# A nanobody against the flagellar chaperone FliS

## The starting design and its interface

The starting design is a nanobody (VHH) that lies across helices of FliS, a flagellar secretion chaperone from Gammaproteobacteria.

Target sequence: MYSTNSAAAQYKRINTESALEQANPHQLIQMLMNGAIERLIQAKAAMQNGDIPLKGLLLGKATMIIAGLQSSLDPKHSRDLVDNLDALYDYMQRRLLEANIKNDPVMIDEVSNLMRTVKSAWDAIAPAA

Starting nanobody: QVQLVESGGGVVQPGRSLRLSCAASGSGFIILLMGWYRQAPGKQRELVASITVRDGNANYADSVKGRFTISRDNSKNTMYLQMNSLKPEDTAVYYCYAVALPTSSSVRSSDVIYWGQGTQVTVSS

A model of the two together, with the target as the first chain:
């Protein structure tokens, strides 16, 4: 039925999580940016539908992703880029807090559009293909 | 540094139109997004509309949808707010703002948001 060698091969496949920890950092950042945008779209929809608990949850998740992007900035890269992105991510988080308090979907749209701008620039500097 | 100069405010009767302009100038910055806030007497500042520079994506507060249109002239680095069907509740000081990033290491900024000085819009009969 199963051999010891087959069990080892299945373990290697399951251990893909360890390989994902070594995955392309550029792709990880893209996934986080997309994840933030998706949660913002869903949060706006929840807000418009009057689903206050879901709106708060989704805005909270988007904010955590943006904070994660901010904390992932490497200060040994270009200082201008790191400082600029740090300040921009801080602005986005402050704006999302305000959007949640005021129940204001246009502030969600502003942050979504700023994130799309950052993501477009990130996508353009993909590693050599 | 980014400098923003508003123009086009004034006094108009209800139902009339105004067009606000915001000219952006300065070197060493890339502007990502521009927009308008307004503040009526005794009220908190309210986001009215915003537009992205790269894609021209516009967003509006519910209170102005269908009446106000934000646009940008790429060649003049100027943003406009066309305000139609004005109501007395649109009376406010309108502030242009921009989200911008420096392009030079010699420019330091602790924040990315920049404000104009404001222009008064008054809607009364």
């Amino acid at each position: 039925m199963y051999s010891t060698n087959s069990a080892a091969a299945q373990y290697k496949r399951i251990n893909t999580e360890s390989a994902l920890e070594q995955a392309n950092p550029h792709q990880l950042i893209q996934m986080l940016m997309n994840g933030a945008i998706e949660r913002l779209i869903q949060a706006k929809a929840a807000m418009q539908n009057g689903d206050i608990p879901l709106k708060g949850l989704l805005l909270g998740k988007a904010t955590m992703i943006i904070a994660g992007l901010q904390s992932s900035l490497d200060p040994k890269h270009s200082r201008d880029l790191v400082d600029n992105l740090d300040a921009l991510y801080d602005y986005m988080q402050r704006r999302l807090l305000e959007a949640n308090i005021k129940n204001d979907p246009v502030m969600i749209d502003e942050v979504s559009n700023l994130m799309r701008t950052v993501k477009s620039a990130w996508d353009a500097i993909a590693p050599a293909a | 540094q980014v400098q923003l100069v508003e123009s086009g405010g004034g006094v108009v009767q209800p139902g009339r139109s105004l067009r606000l302009s915001c000219a952006a100038s300065g070197s060493g910055f890339i502007i990502l997004l521009m927009g308008w806030y307004r503040q009526a007497p005794g009220k908190q500042r309210e986001l009215v509309a915003s537009i992205t520079v790269r894609d021209g994506n516009a967003n509006y507060a519910d209170s102005v949808k269908g009446r106000f249109t934000i646009s940008r002239d790429n060649s003049k680095n100027t943003m406009y707010l066309q305000m139609n069907s004005l109501k007395p509740e649109d009376t406010a000081v309108y502030y242009c703002y921009a989200v911008a990033l420096p392009t030079s290491s010699s420019v330091r900024s602790s924040d990315v948001i920049y404000w104009g000085q404001g222009t008064q819009v008054t809607v009364s009969s």

All structures and binding outcomes here are computed predictions, and none comes from an assay. Residues are numbered sequentially along each chain, not by an antibody scheme.

The nanobody's CDR1 and CDR3 cover a largely hydrophobic patch formed by the target's Ala87, Leu88, Tyr91 and Leu114. CDR3 also reaches the target's Asp80, Asn84, Arg94 and Glu110, while CDR2 meets Asp109, Asn113 and Ser120. From the framework, Tyr37 hydrogen-bonds to the target's Arg95, and Leu47 rests against its Val106 and Met107.

Every change is made in the nanobody. Each variant is compared with the working design, the best one up to that point.

## CDR2 and the hydrophobic patch

Is the variant with N57T and N59S a weaker or stronger partner for the target?

Prediction: Much stronger, it appears. In CDR2, Thr57 only grazes the target's Asn113, as Asn57 does, and the smaller Ser59 keeps the contact with Asp109. The binder's Leu32 also gains the target's Leu88, perhaps because the nanobody settles more closely. This pairing cannot assign credit to either change, and both enter the working design.

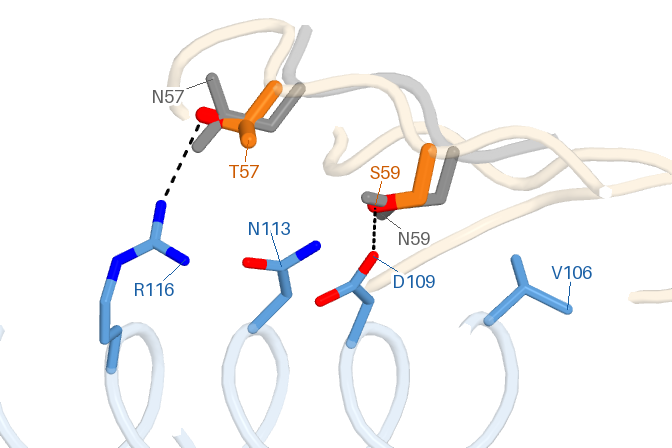
N57T and N59S near the target's Asp109 and Asn113, with old side chains in gray, new ones in orange and target residues in blue. In every panel, a dashed line is a polar contact in that particular model; the discussion ignores those that don't recur across predictions.

With S59T and V112E, does the binder become less sticky toward the target?

Prediction: Yes, far less sticky. No reliable bound arrangement emerges. In the working design, Ser59 lies against the target's Asp109, and CDR3's Val112 against Ala87, Leu88 and Tyr91. Burying a glutamate there is probably costly, though threonine's extra methyl group could contribute too. Neither change is kept.

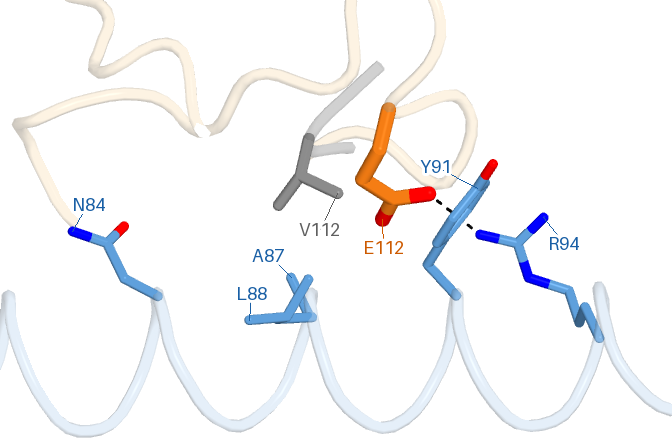
V112E beside the target's Ala87, Leu88 and Tyr91.

Is the V99L variant worth synthesizing if the goal is tighter binding?

Prediction: No, it probably binds far worse. CDR3's Val99 sits against the target's Tyr91 and Leu114, and with leucine the complex cannot be placed with confidence. Both side chains are hydrophobic, so the likely problem is leucine's greater length and different branching. Valine stays.

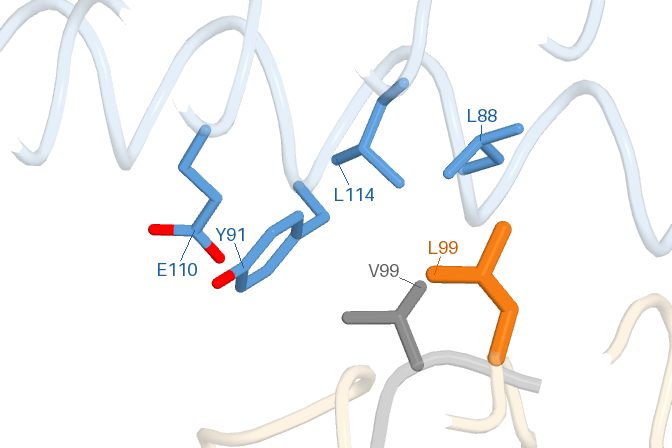
V99L near the target's Tyr91 and Leu114.

## CDR1 and the edges of the interface

What happens to binding if we go with F29Y?

Prediction: It improves. Neither phenylalanine nor tyrosine at this CDR1 position touches the target consistently, so the contacts do not explain the gain. Tyr29 joins the working design.

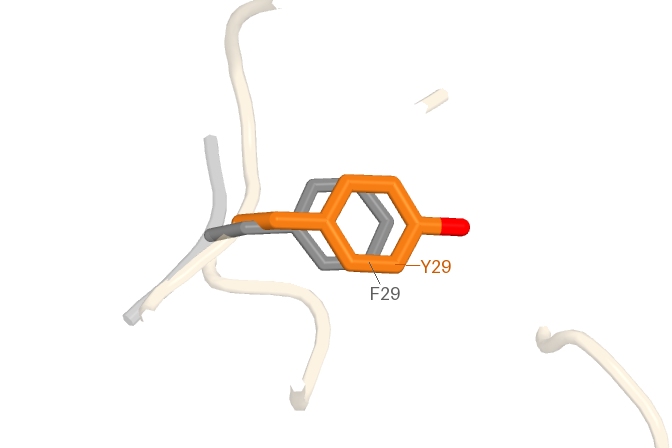
F29Y, with no target residue close enough to be drawn.

How would you characterise the impact of S104Y on the bound state?

Prediction: The bound state is destabilised. CDR3's Ser104 only brushes the target's Asp80, and the much larger tyrosine does no more. The ring finds no new partner, but the contacts leave the loss unexplained. Serine is retained.

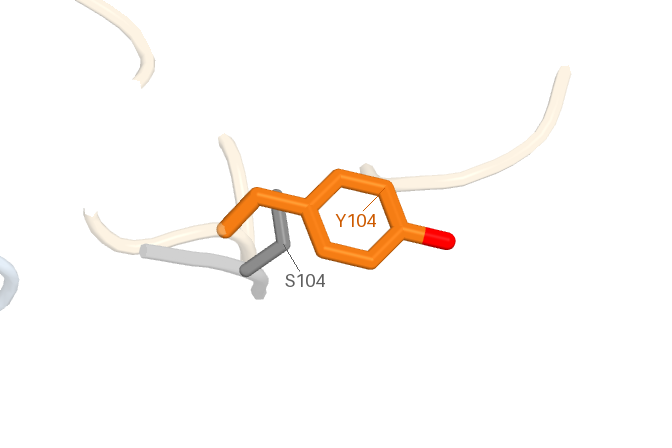
S104Y, shown without any target residues in range.

Is L32Y bad news for binding?

Prediction: Yes, binding suffers badly. CDR1's Leu32 nestles against the target's Leu88 and Leu114, whereas tyrosine only skims Leu114 and Thr117. The salt bridge from the binder's Asp111 to the target's Arg94 also disappears. The ring probably fits poorly enough to disturb the wider interface, and leucine remains.

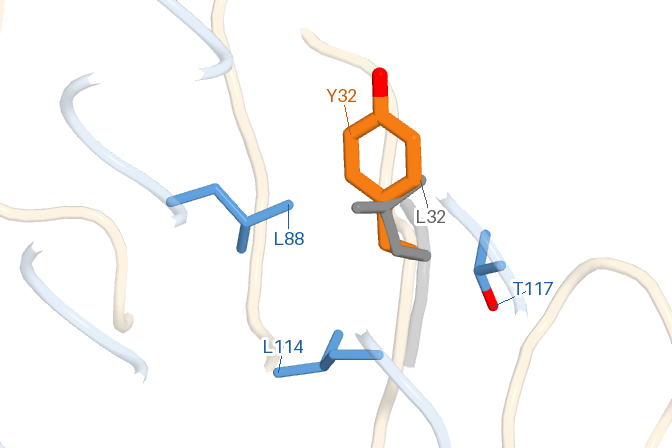
L32Y among the target's Leu88, Leu114 and Thr117.

## Polar and nonpolar contacts across the loops

Does S59N make the nanobody a weaker or stronger partner?

Prediction: Much weaker, it appears. In the current working design, Ser59 touches the target's Asp109 and hydrogen-bonds to Asn113. Asparagine keeps only the Asp109 contact, and the binder's Thr52 loses Asn113 as well. This isolated reversal suggests that serine matters in the earlier N57T and N59S gain, perhaps by letting CDR2 approach the helix closely. Ser59 stays.

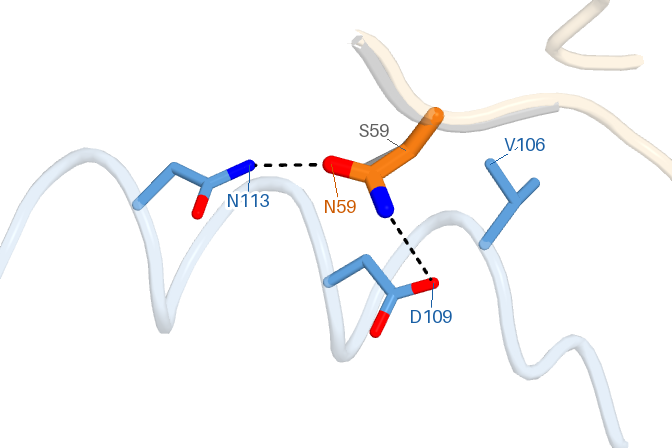
S59N beside the target's Asp109 and Asn113.

Does R108S leave the binder less sticky?

Prediction: Yes, much less sticky. CDR3's Arg108 lies near the target's like-charged Arg79 in the starting design, but has no steady contact in the working design, and serine has none either. The binder's Leu32, Leu47 and Ser105 even gain contacts with the target's Thr117, Glu110 and Asp80, respectively. None of this accounts for the loss, and arginine is kept.

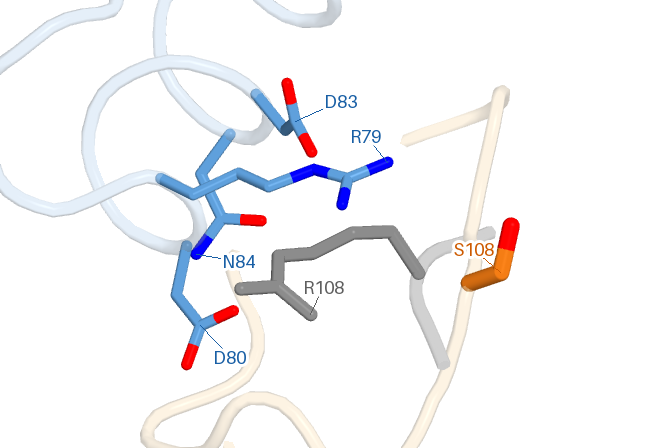
R108S near the target's Arg79, Asp80, Asp83 and Asn84.

For tighter binding, is the L32G variant worth making?

Prediction: No, binding is likely to be far worse. The modelling finds no dependable placement. Glycine removes the side chain that meets the target's Leu88 and Leu114, which plausibly leaves a gap and loosens CDR1. The change is dropped.

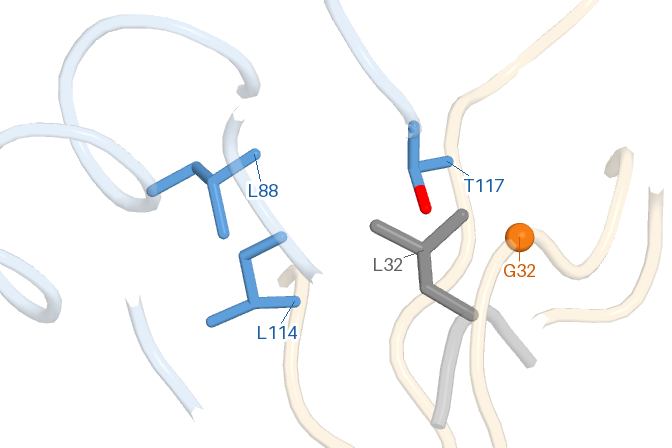
L32G near the target's Leu88, Leu114 and Thr117.

What does I113Y do to binding?

Prediction: Binding gets much weaker. CDR3's Ile113 leans on the target's Tyr91, while the tyrosine variant has no well-defined binding position. Aromatic rings can stack, but this site may lack the room or the angle for it. Isoleucine stays.

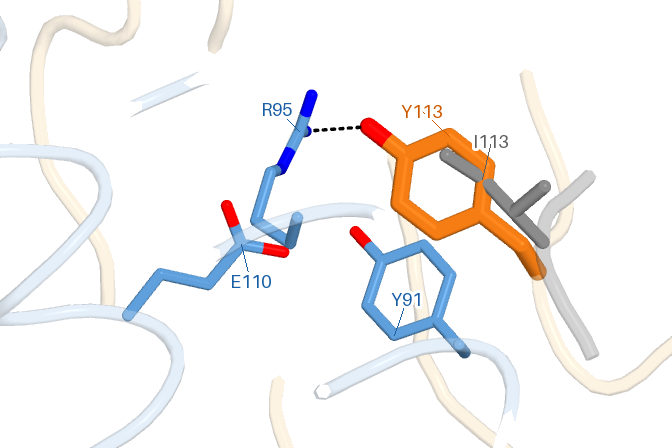
I113Y near the target's Tyr91, Arg95 and Glu110.

How does P102L affect the bound state?

Prediction: The bound state is stabilised. CDR3's Pro102 rests against the target's Asn84 and hydrogen-bonds to it through the backbone. Leucine keeps only the hydrogen bond, so added contact is not the explanation. Freeing the loop from proline's ring may help it settle. Leu102 is carried forward.

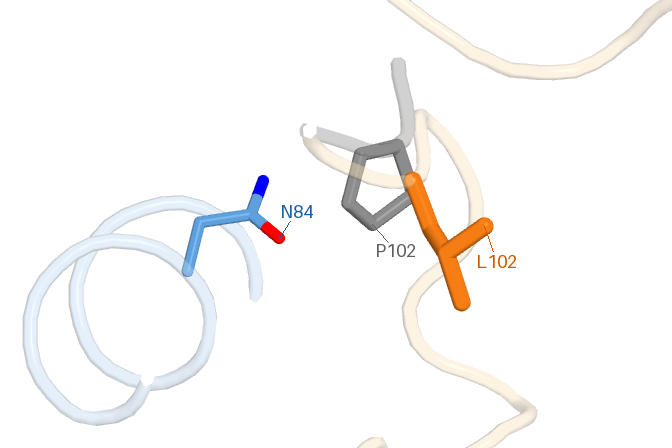
P102L beside the target's Asn84.

Do T57A and S105M together spell trouble for binding?

Prediction: Yes, binding suffers. Alanine, like Thr57, only grazes the target's Asn113. Methionine keeps the contact that CDR3's Ser105 makes with the target's Asp80, but loses the hydrogen bond. Meanwhile, the binder's Ser59 switches its hydrogen bond from Asn113 to Asp109. Either change could be responsible, and neither is adopted.

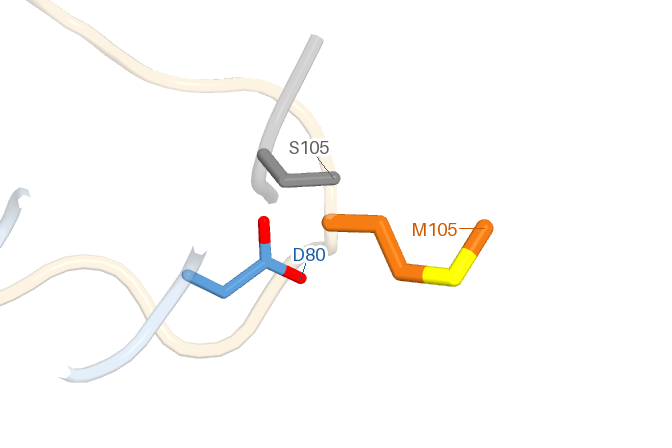
S105M beside the target's Asp80.

## The helix face from Asp80 to Thr117

Is the variant with L33E and L102A a weaker or stronger partner?

Prediction: Far weaker, it appears. It yields no trustworthy model of the complex. CDR1's Leu33 lies against the target's Glu110 and Leu114, so glutamate would face both a like charge and a nonpolar neighbour. Alanine could in principle keep Leu102's backbone bond to the target's Asn84. That makes L33E the likelier cause, though the two are not separated. Both leucines stay.

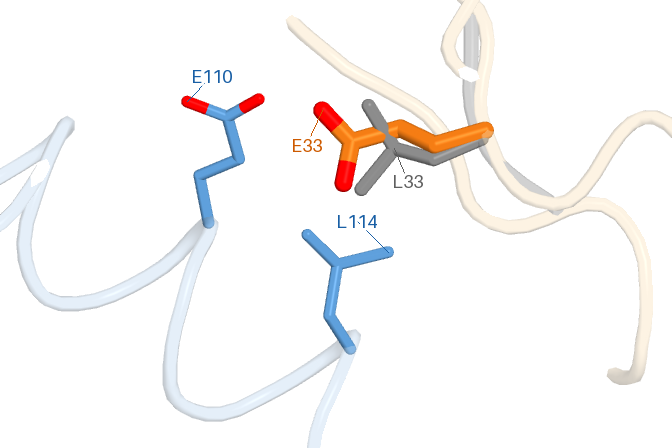
L33E, overlaid on the working design's pose, near the target's Glu110 and Leu114.

With L32D, does the binder lose stickiness?

Prediction: Yes, a great deal. How this variant would sit on the target is uncertain. Aspartate puts a charge where Leu32 meets the target's Leu88 and Leu114, which cannot replace the water it would shed. Together with tyrosine and glycine, it suggests that the site needs a nonpolar side chain of the right size. Leucine is retained.

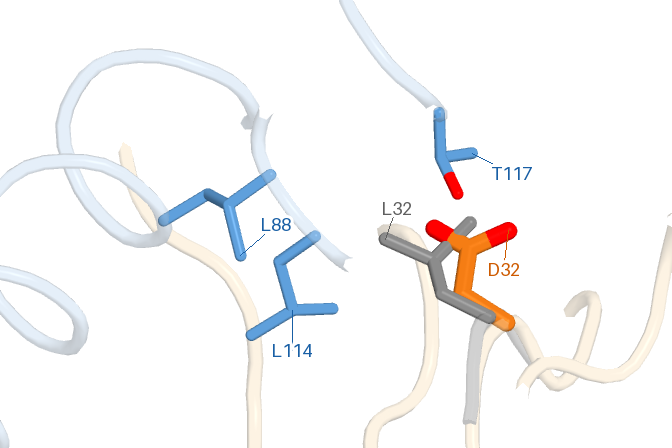
L32D, overlaid on the working design's pose, among the target's Leu88, Leu114 and Thr117.

Would S59K be worth synthesizing for a tighter grip?

Prediction: No, it probably binds far worse. Lysine might seem a natural partner for the target's Asp109, yet no convincing complex forms in the model. Ser59 both touches that residue and bonds to Asn113, and a long side chain probably cannot fit the same space. Serine remains.

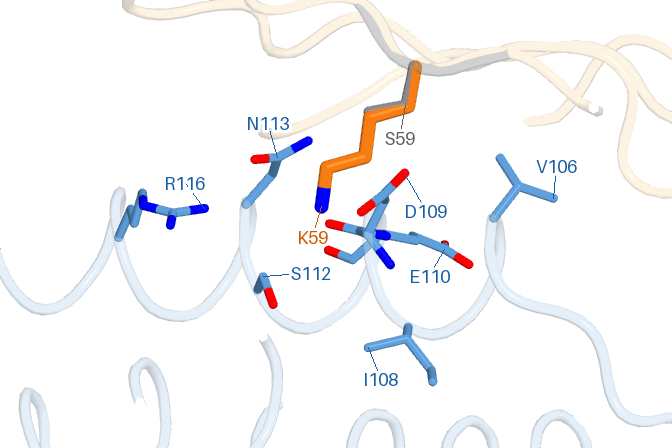
S59K, overlaid on the working design's pose, near the target's Asp109, Glu110 and Asn113.

What happens to binding with T52D?

Prediction: It weakens sharply. Aspartate keeps the contact that CDR2's Thr52 makes with the target's Asn113, but the binder's Ser59 loses its hydrogen bond to that residue. The new charge may upset the local polar arrangement. Threonine is kept.

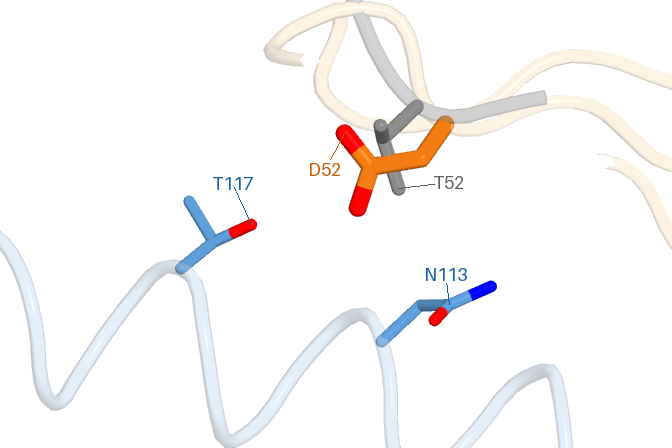
T52D near the target's Asn113 and Thr117.

What is the impact of L102H on the bound state?

Prediction: The bound state is essentially unaltered. Histidine preserves Leu102's backbone bond to the target's Asn84, adds a side-chain hydrogen bond to it, and lies against both Asp80 and Asn84. The cost of stripping water from these polar groups may offset the new contacts. The working design keeps leucine.

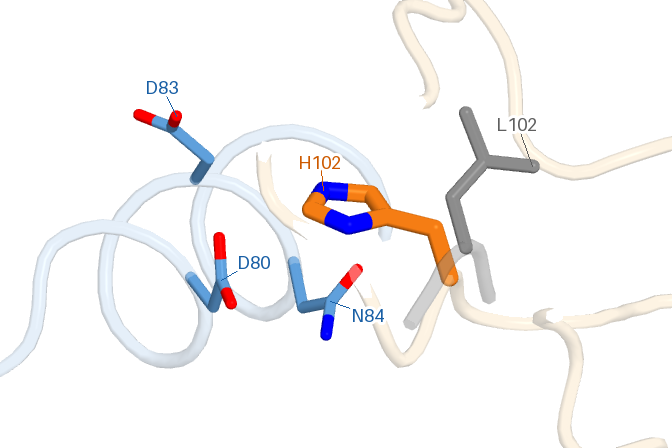
L102H near the target's Asp80, Asp83 and Asn84.

Are L32I and Y97I together bad news for binding?

Prediction: Yes, binding suffers greatly. The variant has no reliably predicted position on the target. Ile32 shifts the branching of the side chain that meets the target's Leu88 and Leu114. Ile97 removes the CDR3 ring and hydroxyl that contact and hydrogen-bond to the target's Glu110. Either could do the damage, and neither is kept.

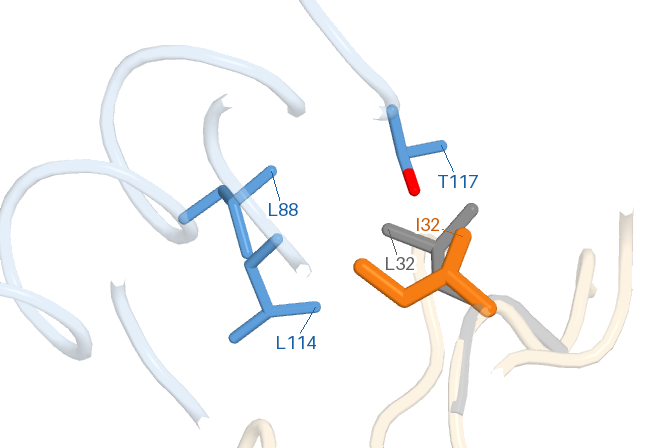
L32I, overlaid on the working design's pose, near the target's Leu88, Leu114 and Thr117.

## The final design and what FliS wants

The best design overall carries F29Y, N57T, N59S and P102L. Its interface is modelled with confidence, and it is predicted to bind far better than the starting design.

Final nanobody: QVQLVESGGGVVQPGRSLRLSCAASGSGYIILLMGWYRQAPGKQRELVASITVRDGTASYADSVKGRFTISRDNSKNTMYLQMNSLKPEDTAVYYCYAVALLTSSSVRSSDVIYWGQGTQVTVSS

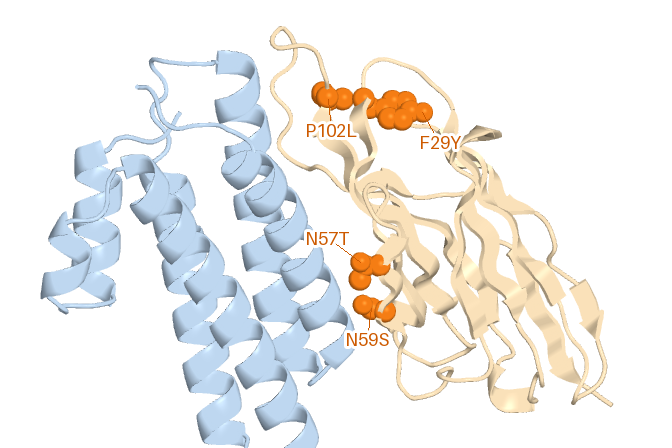
The final complex, with the target in pale blue, the binder in pale orange and side chains that differ from the start as orange spheres.

The predictions favor closely fitting aliphatic side chains over the target's Ala87, Leu88, Tyr91 and Leu114, supplied by the binder's Leu32, Leu33, Val99, Val112 and Ile113. The evidence is most direct at positions 32, 99 and 113, since 33 and 112 change only in pairs.

Around that patch, they favor small, neutral hydroxyl side chains: Ser59 and Thr52 at the target's Asn113 and, less certainly, Ser105 at Asp80. Position 102 bonds to the target's Asn84 through its backbone and accepts leucine or histidine about equally. The final model also retains the binder's Tyr97 at Glu110, Asp111 at Arg94, Tyr37 at Arg95, Arg54 at Ser120 and Leu47 at Val106 and Met107, although none is tested alone. Tyr29 and Arg108 are favored despite having no steady target contact.

The predictions argue against charges, gaps or added bulk in the hydrophobic patch, as well as longer side chains at position 59, aspartate at 52 and tyrosine at 104.